# Variants of a minibinder against a NusB/RsmB/TIM44 domain-containing protein

This site posed a problem of mixed chemistry: aromatic and aliphatic side chains lay among lysines, acids and polar loops, so a binder had to cover greasy surface without stranding polar groups. The target was a NusB/RsmB/TIM44 domain-containing protein from Candidatus Pelagibacterales, and the binder was a helical miniprotein of 67 residues. All structures and binding outcomes here came from a structure prediction model, and none was measured in an assay.

Target sequence: MIPKKTNSNKSPRVRVIQKLYSNLINPDDKIIYTKSQFKKFIKDVTEGTIERKDLIEETIIKHLKNDIDLDKTDKILKIIIFAAIFELLFKHNNPKKVIISEYLKTSEFFLEKTKIGYLNAILDKIGNILRKDQ

Starting binder: MTAEEAKEAILAYIRAGEATGDGPSAAATIAYLFEPEPDKQAIFNEMLNALEDGDYKKAKELLEKLN

In silico complex, binder last:
Amino acid sequence: MIPKKTNSNKSPRVRVIQKLYSNLINPDDKIIYTKSQFKKFIKDVTEGTIERKDLIEETIIKHLKNDIDLDKTDKILKIIIFAAIFELLFKHNNPKKVIISEYLKTSEFFLEKTKIGYLNAILDKIGNILRKDQ
Amino acid sequence: MTAEEAKEAILAYIRAGEATGDGPSAAATIAYLFEPEPDKQAIFNEMLNALEDGDYKKAKELLEKLN
Repeated sequence: MIPKKTNSNKSPRVRVIQKLYSNLINPDDKIIYTKSQFKKFIKDVTEGTIERKDLIEETIIKHLKNDIDLDKTDKILKIIIFAAIFELLFKHNNPKKVIISEYLKTSEFFLEKTKIGYLNAILDKIGNILRKDQ
Repeated sequence: MTAEEAKEAILAYIRAGEATGDGPSAAATIAYLFEPEPDKQAIFNEMLNALEDGDYKKAKELLEKLN
């Protein structure tokens, strides 16, 4: 068996983004996690991103103020950046390049191609700052 | 990357998940980085599910069946 990068299963981070968007639109609704592969990972990242929202915003302001204006940034793009920053800050078992690559692939389901290039630049910069030794 | 190198890398992720109590992250990372042969897909998925549940002994046993 020679491992390959391609996986036929859907990325769990697509579901993270979907749940974060639903929560943004309907914040009083309970988040429902269906029984599926990666359920605990999806719950961990979704709830962690919500719980740590203020810290993530502070991190962006501190390091990315000249790179992103949160008030003018598309809601889905902001959600992707927030979830990625949560993993960079708190999920050290997830390698930097895996986090960045996975959120870029995930963004293809939600964003136009021109915005994906902008996302790549943002994630590369913050990833290097938060994961200096990777 | 050889199959032997892939097995050692997967084991390292399992051990890191075990040491930190973060099997879900290990499962997600392994699933992204590796793809089993088609006839081993069920065993691979069972290994990922064991990691999600924090059953690291079962995950290591299932890894041995992927060769």

Each variant was built on the current lead, initially the starting binder, and compared with it.

## Helix 2 and the contacts with target Gln37

Y32D + N45D changed binder Tyr32, which lay against target Val98, Ser101 and Glu102 and hydrogen-bonded to Ser101, and binder Asn45, which made a backbone hydrogen bond to target Gln37. Computed binding went down sharply, and the model could not place the variant reliably. Trading an aromatic ring for a small acid near target Glu102 plausibly cost packing and added repulsion.

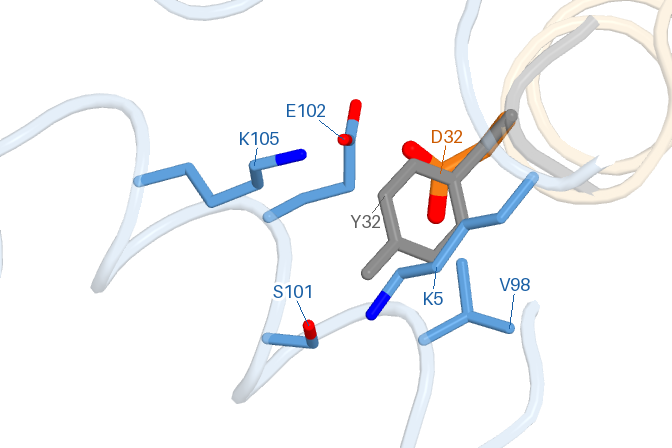
Y32D laid onto the lead's pose near target Val98, Ser101 and Glu102, with the old side chain gray, the new one orange and target residues blue. These views use one predicted model apiece and draw its polar contacts as dashes; only those that persist from model to model count as bonds in the text.

P24A + D39E + N45D altered binder Pro24, which rested on target Lys40 and Phe41, Asp39, which had no stable partner, and Asn45 again. The variant was inferior by the score. Ala24 kept proline's partners, but Asp45 only grazed target Gln37, and binder Asp53 lost its salt bridge to target Lys40. These polar losses may have outweighed new contacts with the target's N-terminus.

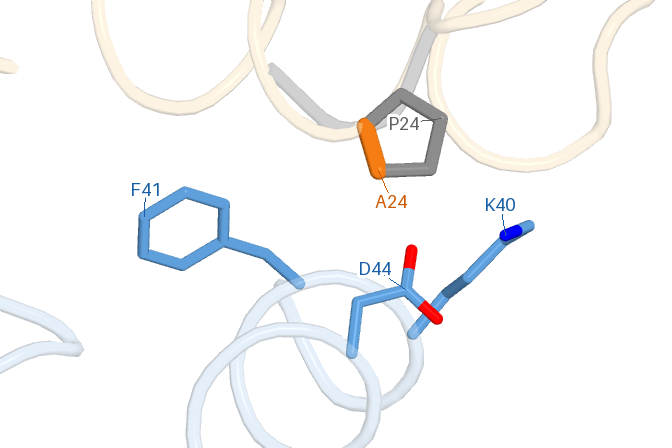
P24A beside target Lys40, Phe41 and Asp44.

A3S + N49D replaced binder Ala3, which made no lasting contact, and Asn49, which hydrogen-bonded to target Gln37. Computed binding fell steeply. Ser3 brushed target Met1 and Asp49 scarcely reached Gln37, small changes that did not readily explain so large a drop.

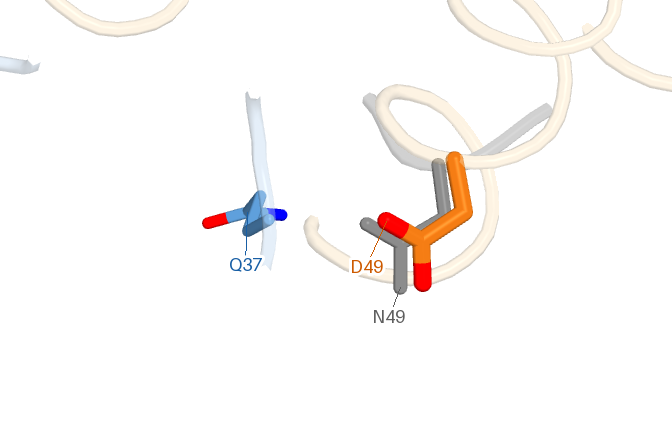
N49D beside target Gln37.

## The binder's central loop and the target's N-terminus

In A6S + E37R, binder Ala6 had no regular partner, while loop residue Glu37 leaned on target Met1. This variant was far inferior by the score and had no dependable docking position. The charge reversal may have been unwelcome near the target's lysine-rich tail.

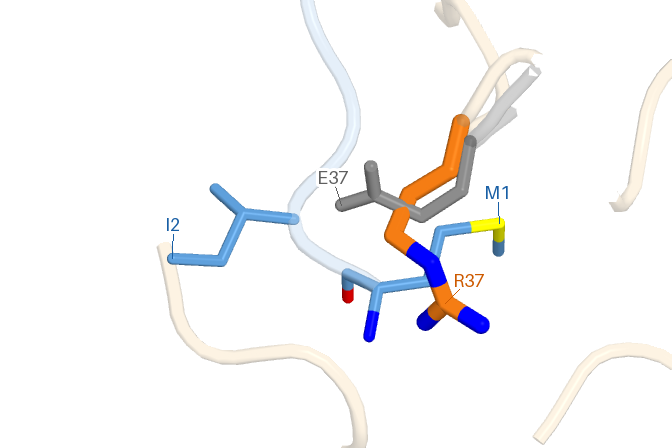
E37R laid onto the lead's pose near target Met1 and Ile2.

P24S + E35Q + L66Q combined another change at binder Pro24 with mutations of Glu35, which skimmed target Met1 through Lys4, and Leu66, which grazed target Met1. Computed binding dropped a long way, and the pose became uncertain. Losing two nonpolar side chains could have weakened the interface or the binder's own fold.

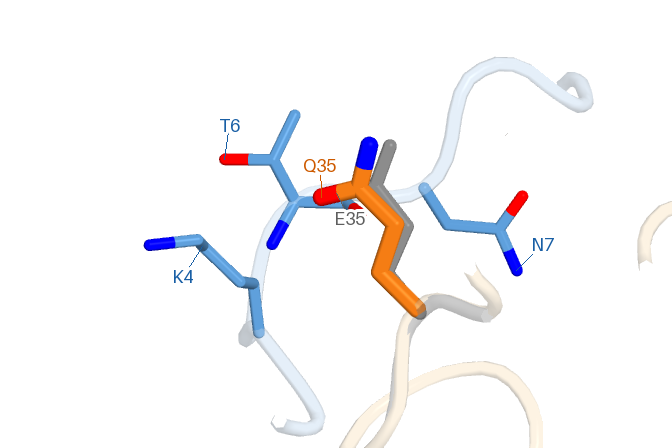
E35Q laid onto the lead's pose near target Lys4, Thr6 and Asn7.

## Around target Phe38 and Phe41

N45Y + E52L changed binder Asn45, next to target Gln37, and Glu52, which lay against target Phe38 and Lys40 and hydrogen-bonded to the backbone from Lys39 to Phe41. Computed binding went down heavily, with no convincing complex. Leucine's side chain cannot accept hydrogen bonds, a likely liability here, though Tyr45 may also have contributed.

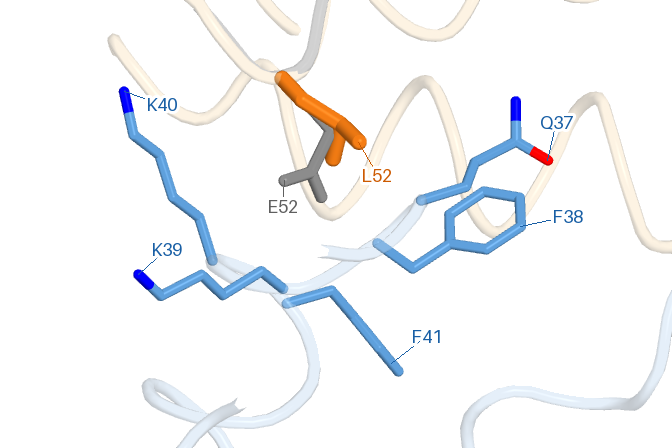
E52L laid onto the lead's pose beside target Gln37 through Phe41.

A28P + A31S replaced two helix 2 alanines, Ala28 against target Phe41 and Ala31 against target Phe38. Computed binding went up, and the variant became the current lead. Pro28 reached target Pro12 and Phe38 as well as Phe41, while Ser31 stayed on Phe38 and added a backbone hydrogen bond to target Lys4. The compact proline ring probably filled this nonpolar patch better, although neither mutation was tested alone. Binder Pro24 and Glu52 both lost their contacts with target Phe41.

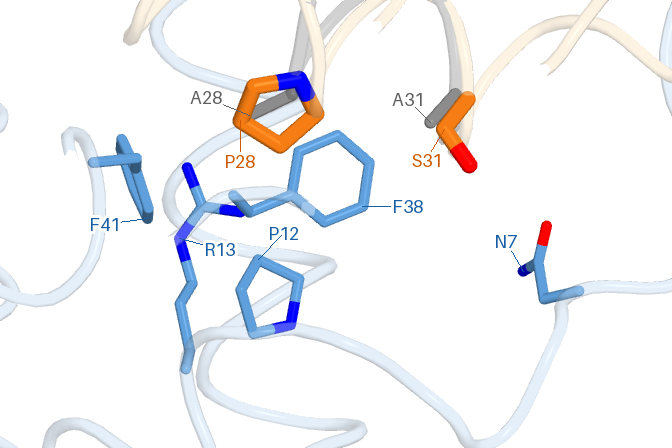
A28P + A31S near target Pro12, Phe38 and Phe41.

R15E + G17A + E52D involved binder Arg15, with no consistent contact, Gly17, which brushed target Asn93, and Glu52, now bonded to the target backbone from Phe38 to Lys40. The variant was superior by the score and took over as the current lead. Asp52 bonded to the backbone of target Lys39, Lys40 and Phe41, and binder Pro24 regained Phe41. Glu15 and Ala17 added no contacts. The shorter acid may have been better placed to cap the start of this target helix, where backbone NH groups need acceptors, but the gain belonged to the three mutations together.

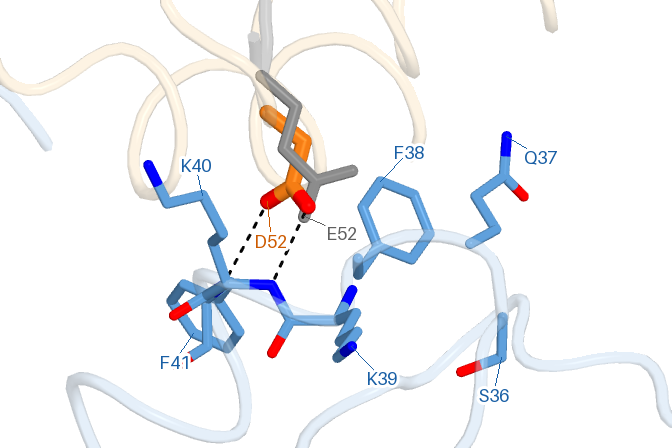
E52D beside target Ser36 through Phe41.

N45S + L48Y changed binder Asn45, by now only grazing target Gln37, and Leu48, which sat on target Phe38. A large fall in computed binding followed. The new residues kept the same partners, but binder Asp52 lost its bonds to target Lys39 and Phe41. The bulkier tyrosine may have nudged helix 3 out of position.

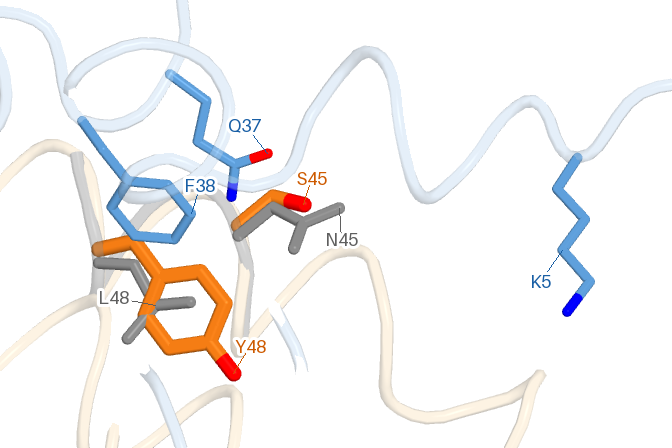
N45S + L48Y near target Lys5, Gln37 and Phe38.

P24E + Q41K + D52P removed binder Pro24 from target Lys40 and Phe41, Gln41 from a faint contact with target Lys5, and Asp52 from its backbone bonds. By the score it was much inferior, and no reliable pose emerged. Pro52 lacked the carboxylate and could have distorted helix 3, while Glu24 would have brought negative charge near target Asp44.

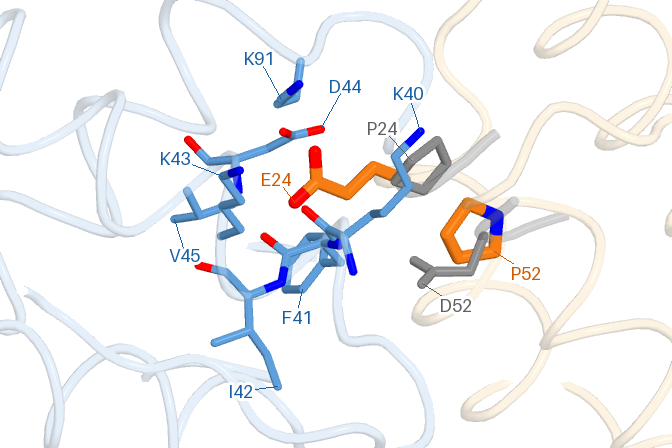
P24E + D52P laid onto the lead's pose near target Lys40, Phe41 and Asp44.

## The Asn93 loop, Val98 and the phenylalanine patch

Y13T + P28V + L33V altered binder Tyr13, lightly touching target Asn93 and Pro95, Pro28, in the phenylalanine patch, and Leu33, on target Val98. Computed binding went down substantially. Val28 kept proline's partners, but Thr13 and Val33 made no stable contact, and backbone bonds from binder Ala16 to target Asn93 and binder Ser25 to target Asn94 disappeared. The shorter side chains probably loosened this side of the interface.

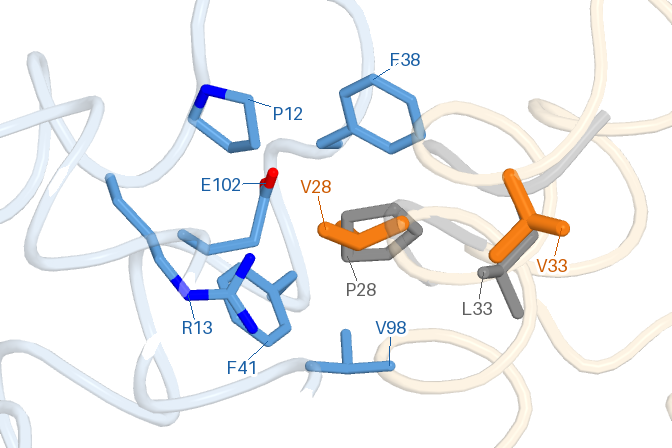
P28V + L33V with target Pro12, Phe38, Phe41 and Val98.

A16S + D52S put serines in place of binder Ala16, backbone-bonded to target Asn93, and Asp52, bonded to target Lys39 through Phe41. The result was markedly inferior by the score. Ser16 still bonded to Asn93, but Ser52 barely reached Lys40, and binder Pro24 lost target Phe41. A short, neutral hydroxyl apparently could not stand in for the carboxylate.

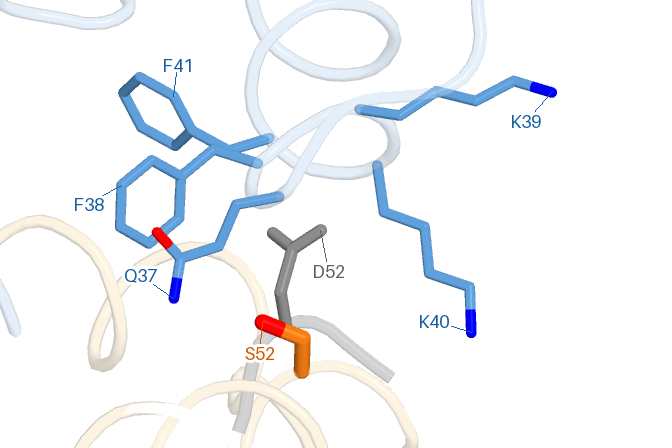
D52S beside target Gln37 through Phe41.

N49D + D52M changed binder Asn49, now marginally touching target Gln37, and again Asp52. Computed binding sank far below the lead's. Asp49 formed a hydrogen bond to Gln37 this time, while Met52 kept only the packing on target Phe38. Nonpolar contact seemed a poor substitute for the backbone bonds.

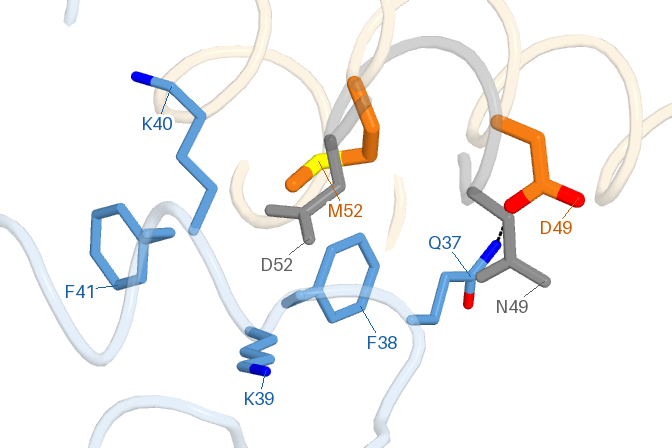
N49D + D52M beside target Gln37 through Phe41.

S25R + P28L + L33I mutated binder Ser25, backbone-bonded to target Asn94, Pro28, against target Pro12 and both phenylalanines, and Leu33, against target Val98. Computed binding went down greatly, and the model settled on no trustworthy arrangement. Arginine and leucine may have been too large for the close approach of helix 2.

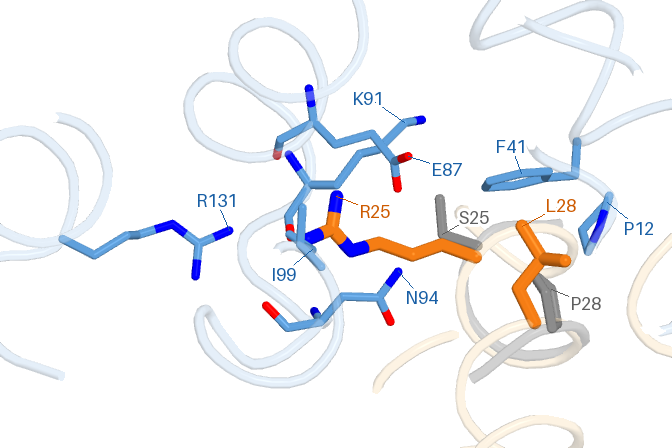
S25R + P28L laid onto the lead's pose near target Pro12, Phe41, Lys91 and Asn94.

Y13F + A27G + L33I revisited binder Tyr13, near target Asn93 and Pro95, and Leu33, on target Val98, and changed Ala27, on target Phe38. Computed binding stayed about level, and the current lead was kept. Phe13 settled on Pro95 and Ile33 held Val98, while Gly27 only skimmed Phe38. Small gains and losses may have cancelled, and Ile33 now seemed an unlikely cause of the previous drop.

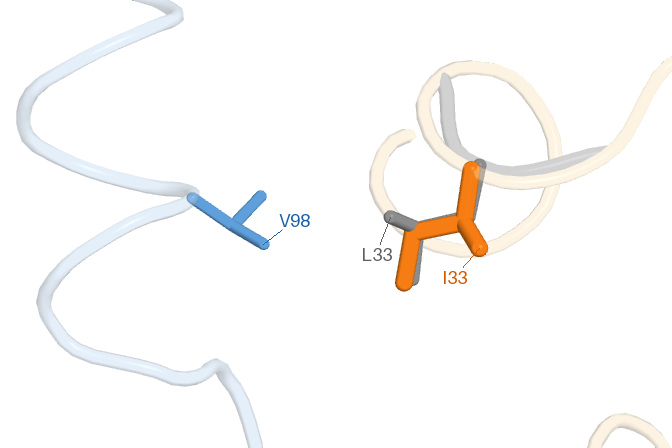
L33I beside target Val98.

## Helix 1, its adjoining loop and the edge of target Phe38

T20N + S31Y + L48Q replaced binder Thr20, hydrogen-bonded to target Asn93, Ser31, by now just grazing target Phe38, and Leu48, packed against that ring. It was inferior by a wide margin in the score, with an uncertain pose. Tyrosine might have crowded Phe38 while glutamine gave it a less greasy partner.

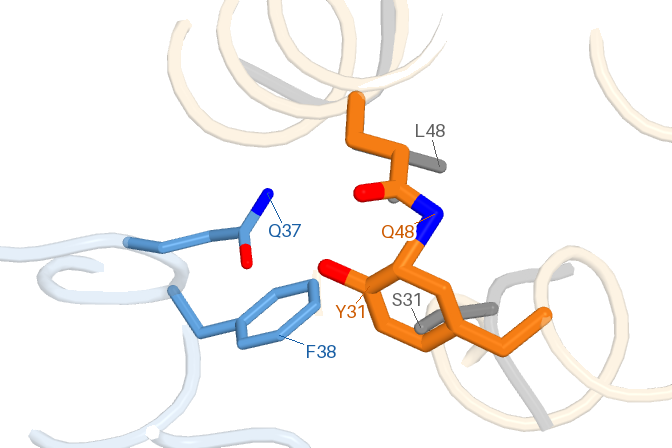
S31Y + L48Q laid onto the lead's pose near target Gln37 and Phe38.

D22R + S31L + N49Q changed binder Asp22, salt-bridged to target Lys91 although close to target Asp44, along with Ser31 and Asn49, which lightly touched target Phe38 and Gln37 respectively. Computed binding fell sharply, leaving no credible pose. Arginine would have faced a like charge at Lys91, and position 31 may again have lacked room.

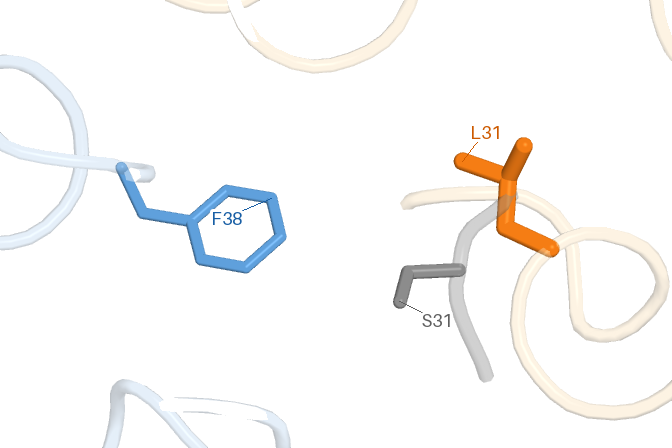
S31L laid onto the lead's pose beside target Phe38.

## What the target's surface favored

The best design carried R15E + G17A + A28P + A31S + E52D. It was far superior to the start by the score, and its predicted interface was confident.

Final binder: MTAEEAKEAILAYIEAAEATGDGPSAAPTISYLFEPEPDKQAIFNEMLNALDDGDYKKAKELLEKLN

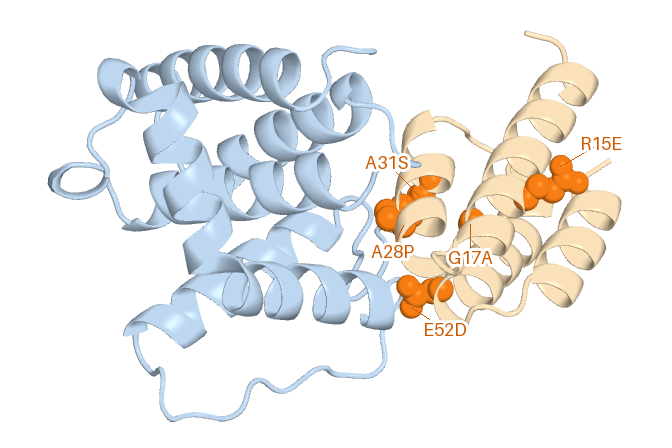
The final complex, with the target pale blue, the binder pale orange and side chains that differ from the start as orange spheres.

Because mutations always came in groups, preferences at single positions remained inferences. The predictions favored an acid at binder position 52, aspartate in the best design, facing the backbone of target Lys39 to Phe41. They also favored compact nonpolar cover for target Phe38 and Phe41, supplied by binder Pro24, Ala27, Pro28 and Leu48, with a small residue at position 31.

Across the site, the predictions favored binder Tyr32 against target Val98 and Glu102, and leucine or isoleucine at position 33 against Val98. Binder Ala16, Thr20, Ser25 and Thr29 supplied hydrogen bonds to target Asn93 and Asn94, and binder Asp22 paired with target Lys91. The changes to avoid, by these predictions, were removing the acid at 52, adding bulk at 25, 28, 31 or 48, shortening 32 or 33, and reversing the charge at 22 or 37.